Scientist: The target is an Hpt domain-containing protein from Lachnospiraceae. What is the site like?

Colleague: It is a mostly helical surface with a short loop, where hydrophobic side chains lie among many basic ones. The structures and binding outcomes here all come from computation, not measurement.

Scientist: The target sequence is: MLLKECYDSFGGSYETIMQRLPREETVKKFALKFLSDPSFGDLHKALECGDYERAFLAAHSLKGVSSNLAFARLSISSGELTELLRDRESRIPDEESCRELFERVTTDYEAVTKALMELEQNSEADV

The starting design, a 68-residue minibinder, is: NSESESEEERREFRREMREFLREYRRELRRRRREVRRTGDREAAEELKLDEIDYRNLKRYFRRILRAM

Predicted complex (target, then binder):
């Protein structure tokens, strides 16, 4: 799998990341580290516990790392969930809206991790 | 040779990461000056969160370098 095809498959911006990090080898190492990022898992656990402060922090972190890597679709969905959760100190977020946005984040996250796992396997195939 | 090529890859990765981080820091400083000038509380909170993200990004890059 080519790096551009990987990015296209999950709605990432290949053009954007290549402008930031001109060497594909750098992009691959940075992107593959995302498979170890705890933000999505932390977000999921926080929402299960009703801990909206931790959920907000995790959603913001996921948005941040996604933006740095130019994972545009995931950055948008995690950003929308971040905004829903921003007022967590003032009020409990609407449960249906939270569930719908989390489902969208999950779909986008899984598309990213699936493509990155395929990219990782192709890099290891010659070993 | 394989060791020399690996050292070159580490050097190139480090150089690109430093440039990425330099641009990130420049933007954070610009935003900090703007927040001080305007007193925008929401922008100030977002800046604090992005400063945390910046520190996590540096940790990310260190971990990659150690694995190389």
């Amino acid at each position: 799998m080519l790096l551009k095809e990987c990015y296209d498959s999950f709605g990432g911006s290949y053009e954007t990341i290549m402008q930031r990090l001109p060497r594909e080898e750098t992009v691959k190492k940075f992107a593959l580290k995302f498979l170890s990022d705890p933000s999505f898992g932390d977000l999921h656990k926080a929402l299960e516990c009703g801990d909206y402060e931790r959920a907000f922090l995790a959603a913001h972190s996921l948005k941040g790392v996604s933006s740095n890597l130019a994972f545009a679709r995931l950055s948008i969905s995690s950003g929308e969930l971040t905004e829903l959760l921003r007022d967590r100190e003032s009020r409990i977020p609407d449960e249906e809206s939270c569930r719908e946005l989390f489902e969208r984040v999950t779909t986008d996250y899984e598309a990213v991790t699936k493509a990155l796992m395929e990219l990782e396997q192709n890099s290891e195939a010659d070993v | 040779n394989s060791e020399s090529e690996s050292e070159e890859e580490r050097r190139e990765f480090r150089r690109e990461m430093r440039e990425f981080l330099r641009e990130y820091r420049r933007e954070l400083r610009r935003r900090r000056r703007e927040v001080r000038r305007t007193g925008d509380r929401e922008a100030a909170e977002e800046l604090k969160l992005d400063e945390i993200d910046y520190r996590n990004l540096k940790r990310y890059f260190r971990r990659i370098l150690r694995a190389m």

The first candidate changes binder glutamate 9 to asparagine. That glutamate, in the first helix, sits near the target's like-charged Glu25. What happens?

Colleague: Binding is predicted to stay about the same, so the starting design remains the incumbent, our best so far. Asn9 hydrogen-bonds to target Arg23, but neither that nor removing the charge brings a clear gain.

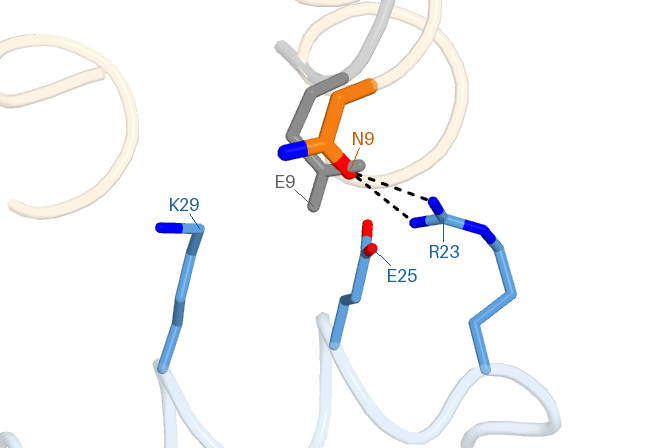
Glutamate 9 to asparagine, with the old side chain gray, the new one orange, and target Arg23, Glu25 and Lys29 blue. Here and below, any dashes link polar atoms that lie close in one sampled model; a bond that most other predictions lack is treated as absent in the text.

Scientist: What about glutamate 16 to isoleucine? Glu16 lies against target Leu21, Pro22, Arg23 and Thr26, hydrogen-bonding to Thr26 and the Arg23 backbone.

Colleague: That is predicted to impair binding severely. No reliable pose emerges, plausibly because isoleucine puts nonpolar bulk where those hydrogen bonds were.

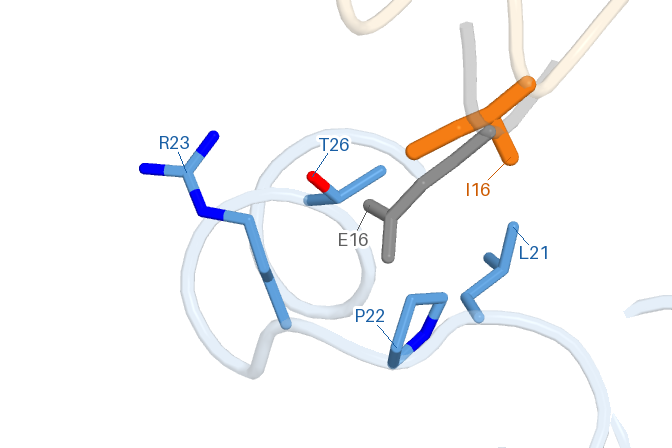
Glutamate 16 to isoleucine, with target Leu21, Pro22, Arg23 and Thr26.

Scientist: And methionine 17 to tyrosine? Met17 has no consistent contact with the target.

Colleague: The predicted binding is far poorer, and the binder cannot be placed with confidence. The contacts don't explain why.

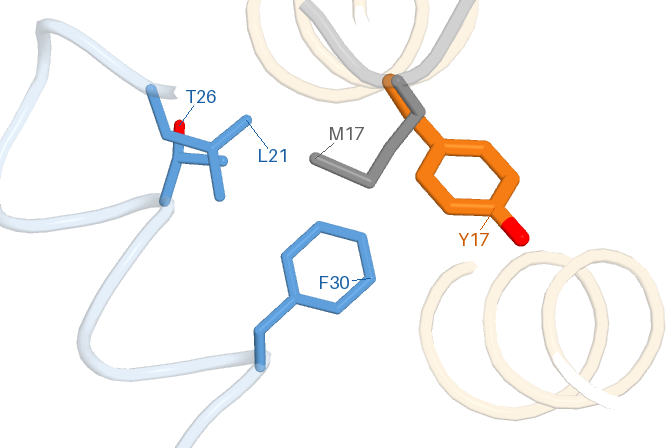
Methionine 17 to tyrosine, with target Leu21, Thr26 and Phe30.

Scientist: In the binder's second helix, Arg63 rests against target Lys33. What does arginine 63 to glutamate do?

Colleague: It is predicted to improve binding, and this candidate becomes the incumbent. Glu63 keeps the contact and adds a salt bridge to Lys33. Replacing a pair of positive charges with an attractive pair is the likely reason.

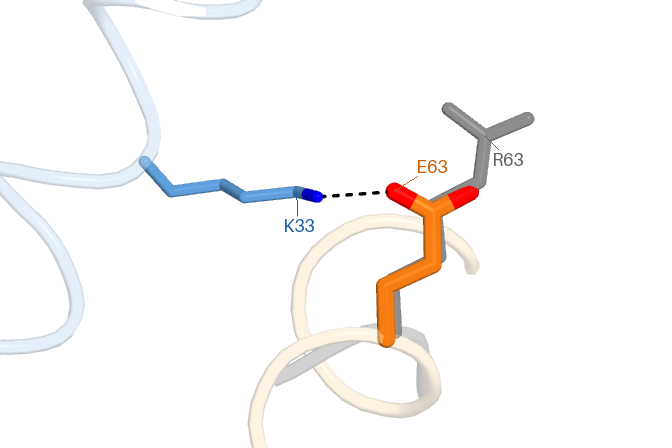
Arginine 63 to glutamate, with target Lys33.

Scientist: In this incumbent, Glu9 forms a salt bridge with target Arg23 while still near Glu25. How does glutamate 9 to leucine fare?

Colleague: The substitution is predicted to impair binding. Leu9 only grazes Arg23, and binder Glu16 loses its bond to that residue's backbone. Since asparagine is tolerated, the position seems to favor polarity, with or without charge.

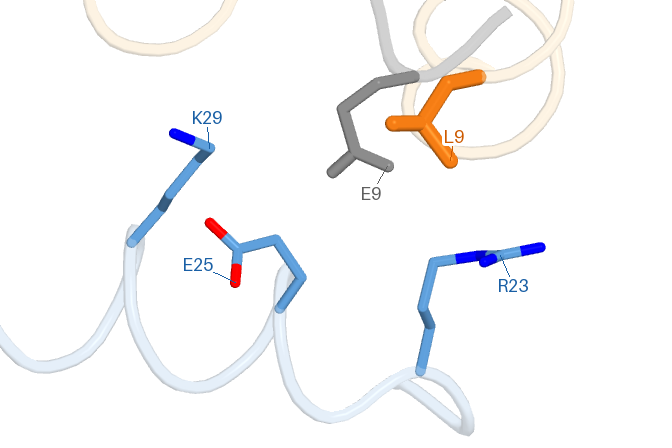
Glutamate 9 to leucine, with target Arg23, Glu25 and Lys29.

Scientist: Take phenylalanine 13 to leucine. The ring sits against target Thr26 and Lys29.

Colleague: Predicted binding hardly moves, so Phe13 stays. Leucine reaches the same two residues, suggesting that a smaller hydrophobic side chain suffices. Elsewhere, the binder gains contacts around target Leu21 and Pro22 but loses some at Phe30 and Val65.

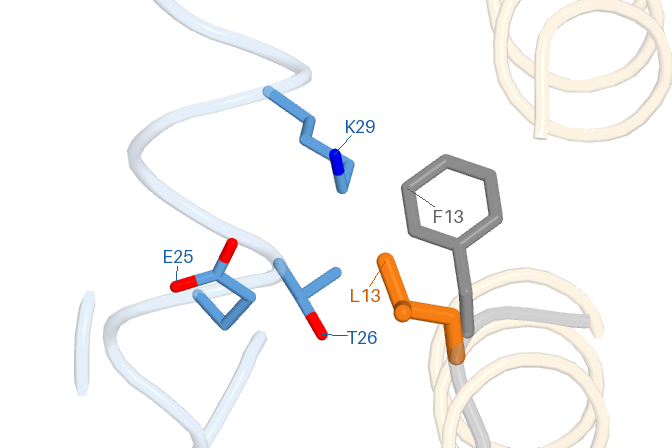
Phenylalanine 13 to leucine, with target Glu25, Thr26 and Lys29.

Scientist: One candidate combines glutamate 12 to aspartate, glutamate 16 to aspartate and glutamate 46 to alanine. Glu12 touches target Arg23, and Glu16 bonds to its backbone and Thr26. Glu46, in the second helix, hydrogen-bonds to target His60 and pairs with Arg86.

Colleague: Together they are predicted to impair binding. Both aspartates form salt bridges with Arg23, and Asp16 still bonds to Thr26, but the backbone bond is gone and Ala46 has no lasting contact. Those losses may outweigh the gains, though no single substitution can be blamed.

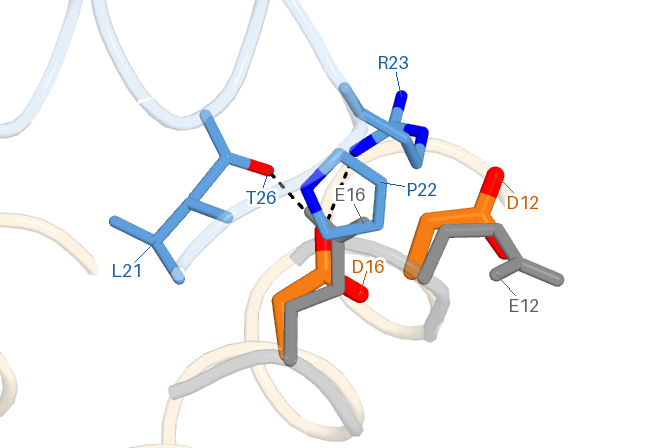
Glutamate 16 to aspartate and glutamate 12 to aspartate, with target Leu21, Pro22, Arg23 and Thr26.

Scientist: How about glutamate 16 to leucine, replacing the side chain that bonds to target Thr26 and the Arg23 backbone?

Colleague: Binding is predicted to suffer badly, and no dependable pose results. Leucine branches differently from isoleucine but fares similarly, which points to their shared problem: bulk with no hydrogen-bonding group.

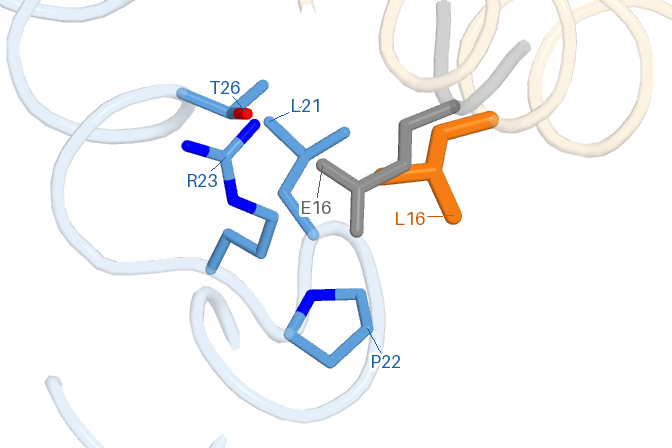
Glutamate 16 to leucine, with target Leu21, Pro22, Arg23 and Thr26.

Scientist: Consider methionine 17 to phenylalanine, tyrosine 24 to lysine and tyrosine 60 to methionine together. Met17 now touches target Leu21, and Tyr24 brushes Asn68. Binder Tyr60 contacts target Phe30, Lys33 and Val65 and hydrogen-bonds to Asp37.

Colleague: The combination is predicted to improve binding and becomes the incumbent, retaining Glu63. Phe17 meets target Phe30, Lys24 hydrogen-bonds to Asn68, and Met60 gives up Asp37 while keeping the other partners. Better hydrophobic fit or the new bond could be responsible, but this candidate cannot separate them.

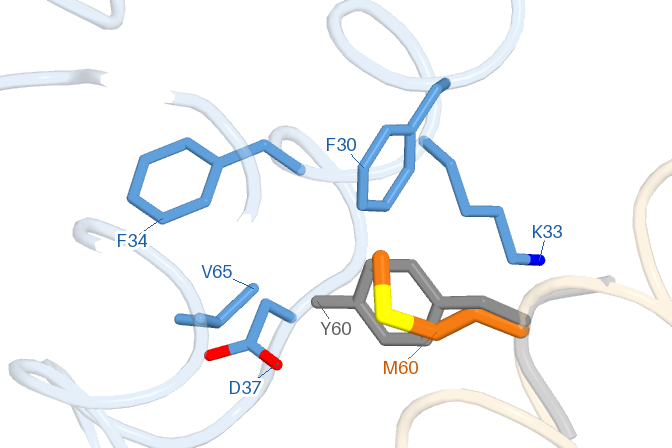
Tyrosine 60 to methionine, with target Phe30, Lys33, Phe34, Asp37 and Val65.

Scientist: Near the end of the second helix, Ile64 lies against target Lys29 and Lys33. What of isoleucine 64 to tyrosine?

Colleague: It is predicted to impair binding sharply. Tyr64 keeps only Lys29, binder Glu63 loses its salt bridge, and binder Met68 leaves Lys29. The larger ring probably disrupts the fit along both lysines.

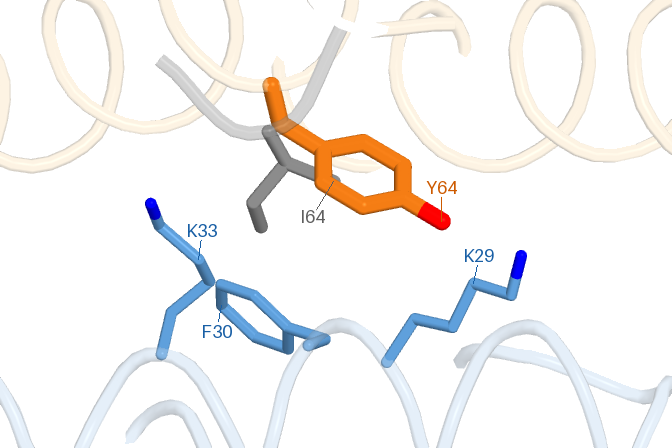
Isoleucine 64 to tyrosine, with target Lys29, Phe30 and Lys33.

Scientist: What about phenylalanine 17 to lysine, where the ring touches target Phe30?

Colleague: The prediction is essentially unchanged, and Phe17 stays. Lys17 finds no regular partner, but binder Phe61 now reaches Phe30 and may compensate.

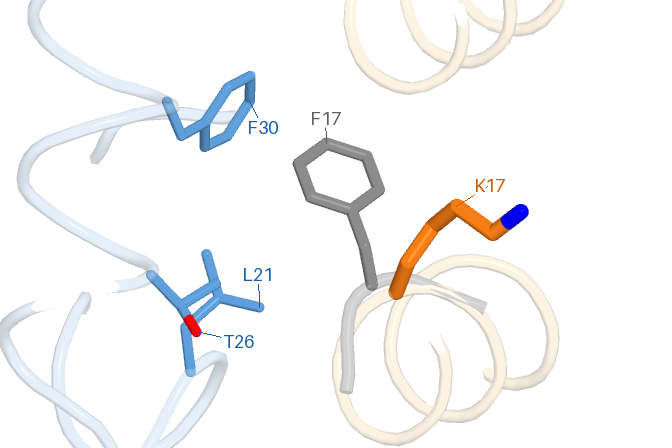
Phenylalanine 17 to lysine, with target Leu21, Thr26 and Phe30.

Scientist: Another candidate has phenylalanine 13 to asparagine, glutamate 46 to leucine and aspartate 53 to alanine. Phe13 contacts target Thr26 and Lys29. Both acids hydrogen-bond to target His60, and Glu46 also pairs with Arg86.

Colleague: This set is predicted to impair binding greatly. The pose shifts, and Asn13 takes over binder Glu16's bond to Thr26, while Glu16 also loses Arg23. Leu46 lies against target Phe56 and His60, and Ala53 has no stable contact. Disturbing polar anchors on both helices may explain it, but the individual effects are unresolved.

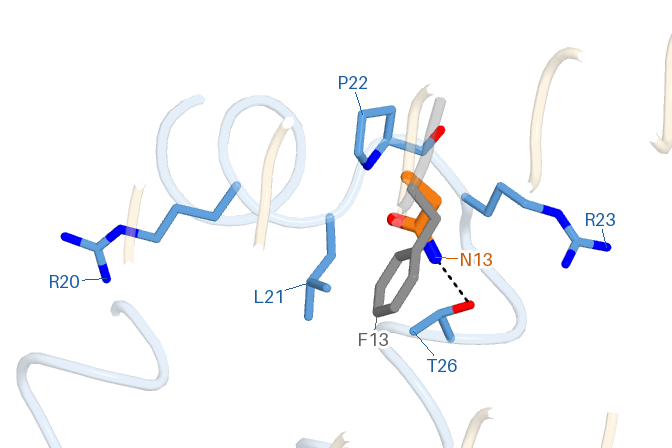
Phenylalanine 13 to asparagine, with the old binder laid onto the new pose beside target Arg20, Leu21, Pro22, Arg23 and Thr26.

Scientist: Binder Leu49 nestles against target Phe56 and His60. What follows from leucine 49 to lysine?

Colleague: Predicted binding falls steeply, with no trustworthy pose. A positive charge likely suits this aromatic patch poorly, especially with target Arg86 nearby.

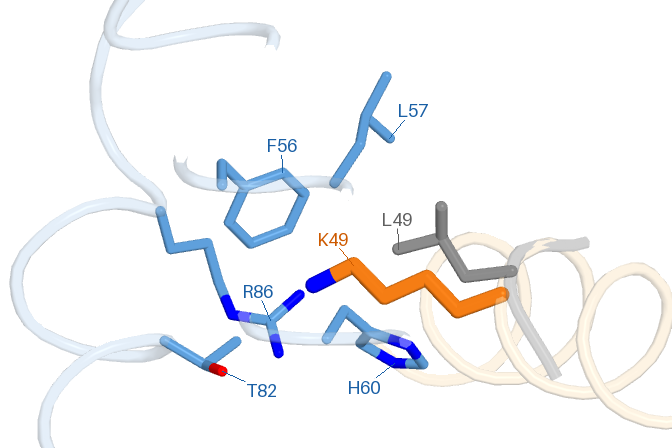
Leucine 49 to lysine, laid onto the earlier design's pose, with target Phe56, Leu57, His60, Thr82 and Arg86.

Scientist: Suppose we combine glutamate 12 to aspartate, leucine 49 to methionine and leucine 57 to phenylalanine. The old residues touch target Arg23, the Phe56 and His60 pair, and Phe30, respectively.

Colleague: That is predicted to impair binding heavily. Asp12 scarcely reaches Arg23, while Met49 adds target Leu57 and Phe57 adds Val65, Asn68 and Leu69. Yet binder Phe20 loses Phe30 and Met60 loses Val65. Extra bulk may displace existing packing, although the cause isn't isolated.

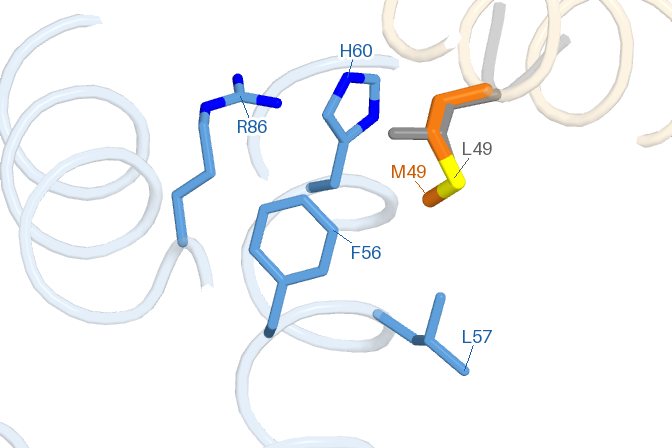
Leucine 49 to methionine, with target Phe56, Leu57, His60 and Arg86.

Scientist: And glutamate 12 to glutamine alone, at that contact with target Arg23?

Colleague: No real change in binding is predicted, so the incumbent stands. Gln12 keeps the contact and hydrogen-bonds to Arg23, suggesting that the charge is dispensable.

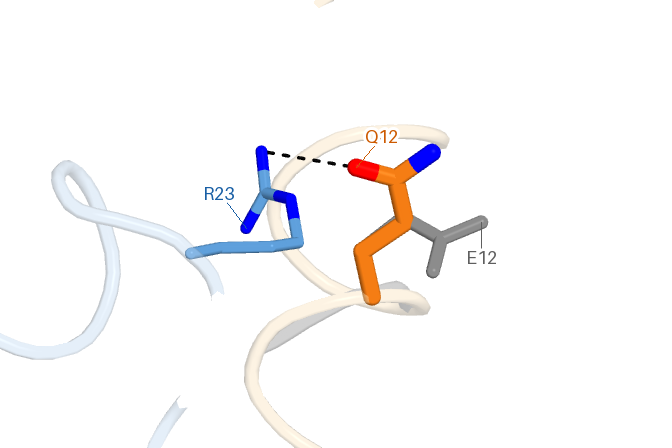
Glutamate 12 to glutamine, with target Arg23.

Scientist: What does glutamate 46 to arginine do, given Glu46's hydrogen bond to target His60 and salt bridge with Arg86?

Colleague: Predicted binding holds about level, and Glu46 is retained. Arg46 sits beside the like-charged Arg86 but forms a salt bridge with target Glu83. With both charges available nearby, it apparently trades one partner for another.

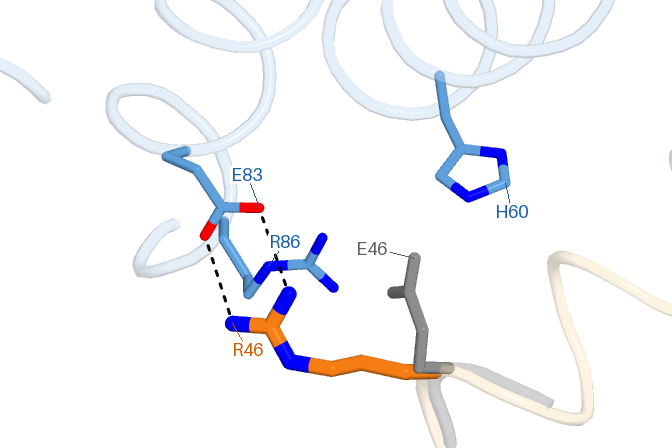
Glutamate 46 to arginine, with target His60, Glu83 and Arg86.

Scientist: How does leucine 57 to tyrosine fare? Binder Leu57 rests on target Phe30.

Colleague: It is predicted to impair binding substantially. Tyr57 adds target Val65 and a hydrogen bond to Asn68, and salt bridges form elsewhere. However, binder Asp53 loses target His60, Met60 loses Val65, and Glu63 no longer lies against Lys33. As in the candidate containing Phe57, a ring here seems to crowd its neighbors.

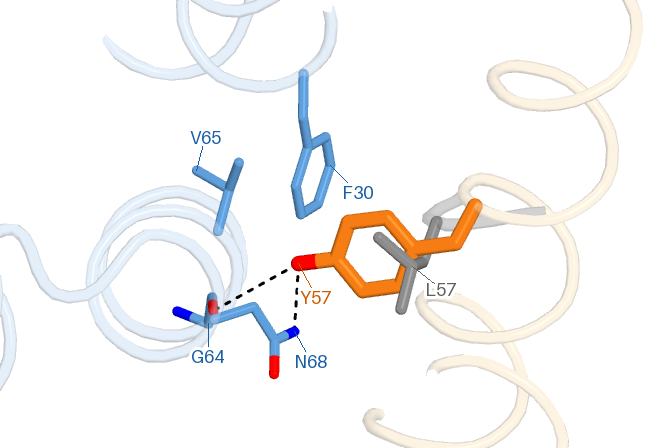
Leucine 57 to tyrosine, with target Phe30, Gly64, Val65 and Asn68.

Scientist: What about glutamate 16 to alanine? Glu16 still lies along the target loop, bonding to the Arg23 backbone and Thr26.

Colleague: Binding is predicted to weaken, though less than with isoleucine or leucine. Ala16 only skims target Arg20, Leu21 and Thr26, and binder Phe13 loses Lys29. Losing the hydrogen bonds appears costly, and adding nonpolar bulk costlier still.

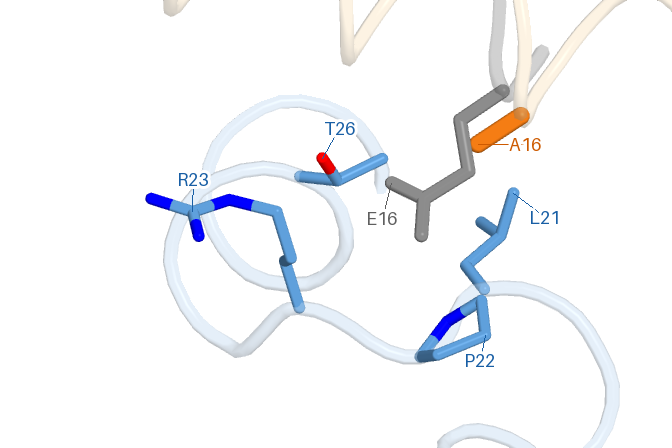
Glutamate 16 to alanine, with target Leu21, Pro22, Arg23 and Thr26.

Scientist: And phenylalanine 17 to methionine, restoring the original residue in place of the ring against target Phe30?

Colleague: Predicted binding is much the same, and the incumbent is kept. Met17 touches target Leu21, while binder Phe61 again covers Phe30. This suggests that the earlier three-part gain owes more to Lys24, Met60 or both.

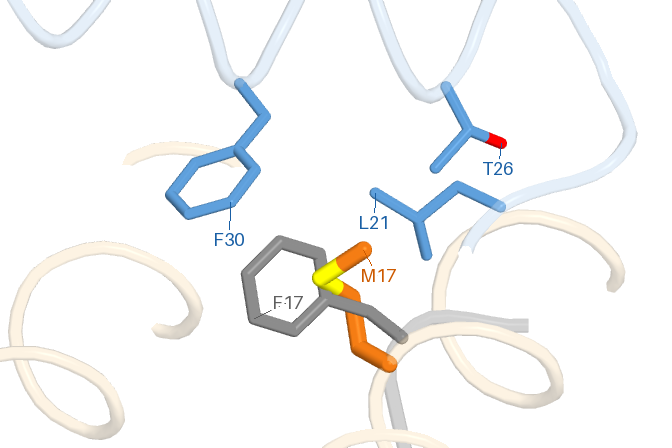
Phenylalanine 17 to methionine, with target Leu21, Thr26 and Phe30.

Scientist: Which design is best overall?

Colleague: The one carrying Phe17, Lys24, Met60 and Glu63. It is predicted to bind far better than the starting design, with a confidently modelled interface.

Its sequence is: NSESESEEERREFRREFREFLREKRRELRRRRREVRRTGDREAAEELKLDEIDYRNLKRMFREILRAM

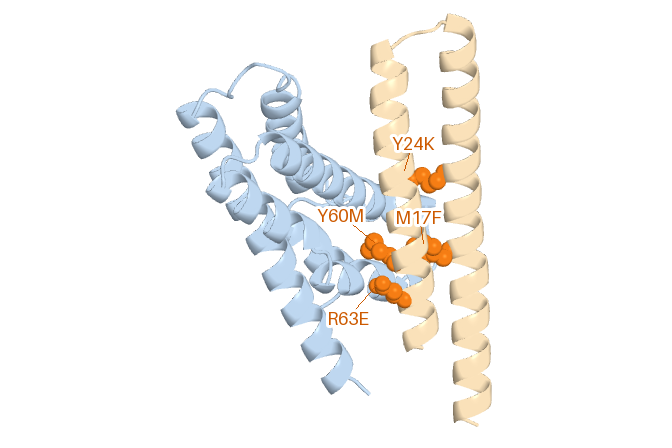
The final complex, with the target pale blue, the binder pale orange, and side chains that differ from the start as orange spheres.

Scientist: So what does this target want from a binder?

Colleague: The predictions favor polar anchors around a closely fitted hydrophobic center. The anchors are Glu16, bonding to target Thr26 and the Arg23 backbone, and Glu63, pairing with Lys33. Binder Glu46, Asp50 and Asp53 bond to target His60, though position 46 also accepts arginine.

For packing, they favor Leu49 against target Phe56 and His60, Leu57 against Phe30, and Ile64 along Lys29 and Lys33. Binder Phe20 also contacts Phe30, but is never varied. Met60 on that patch and Lys24 at target Asn68 are best kept together.

There is more freedom elsewhere on the binder: position 9 accepts asparagine, 12 glutamine, 13 leucine, and 17 methionine or lysine, although tyrosine there fares badly. The predictions argue against nonpolar residues at 9 and especially 16, lysine at 49, and aromatic rings at 57 or 64, where added bulk seems to cost neighboring contacts.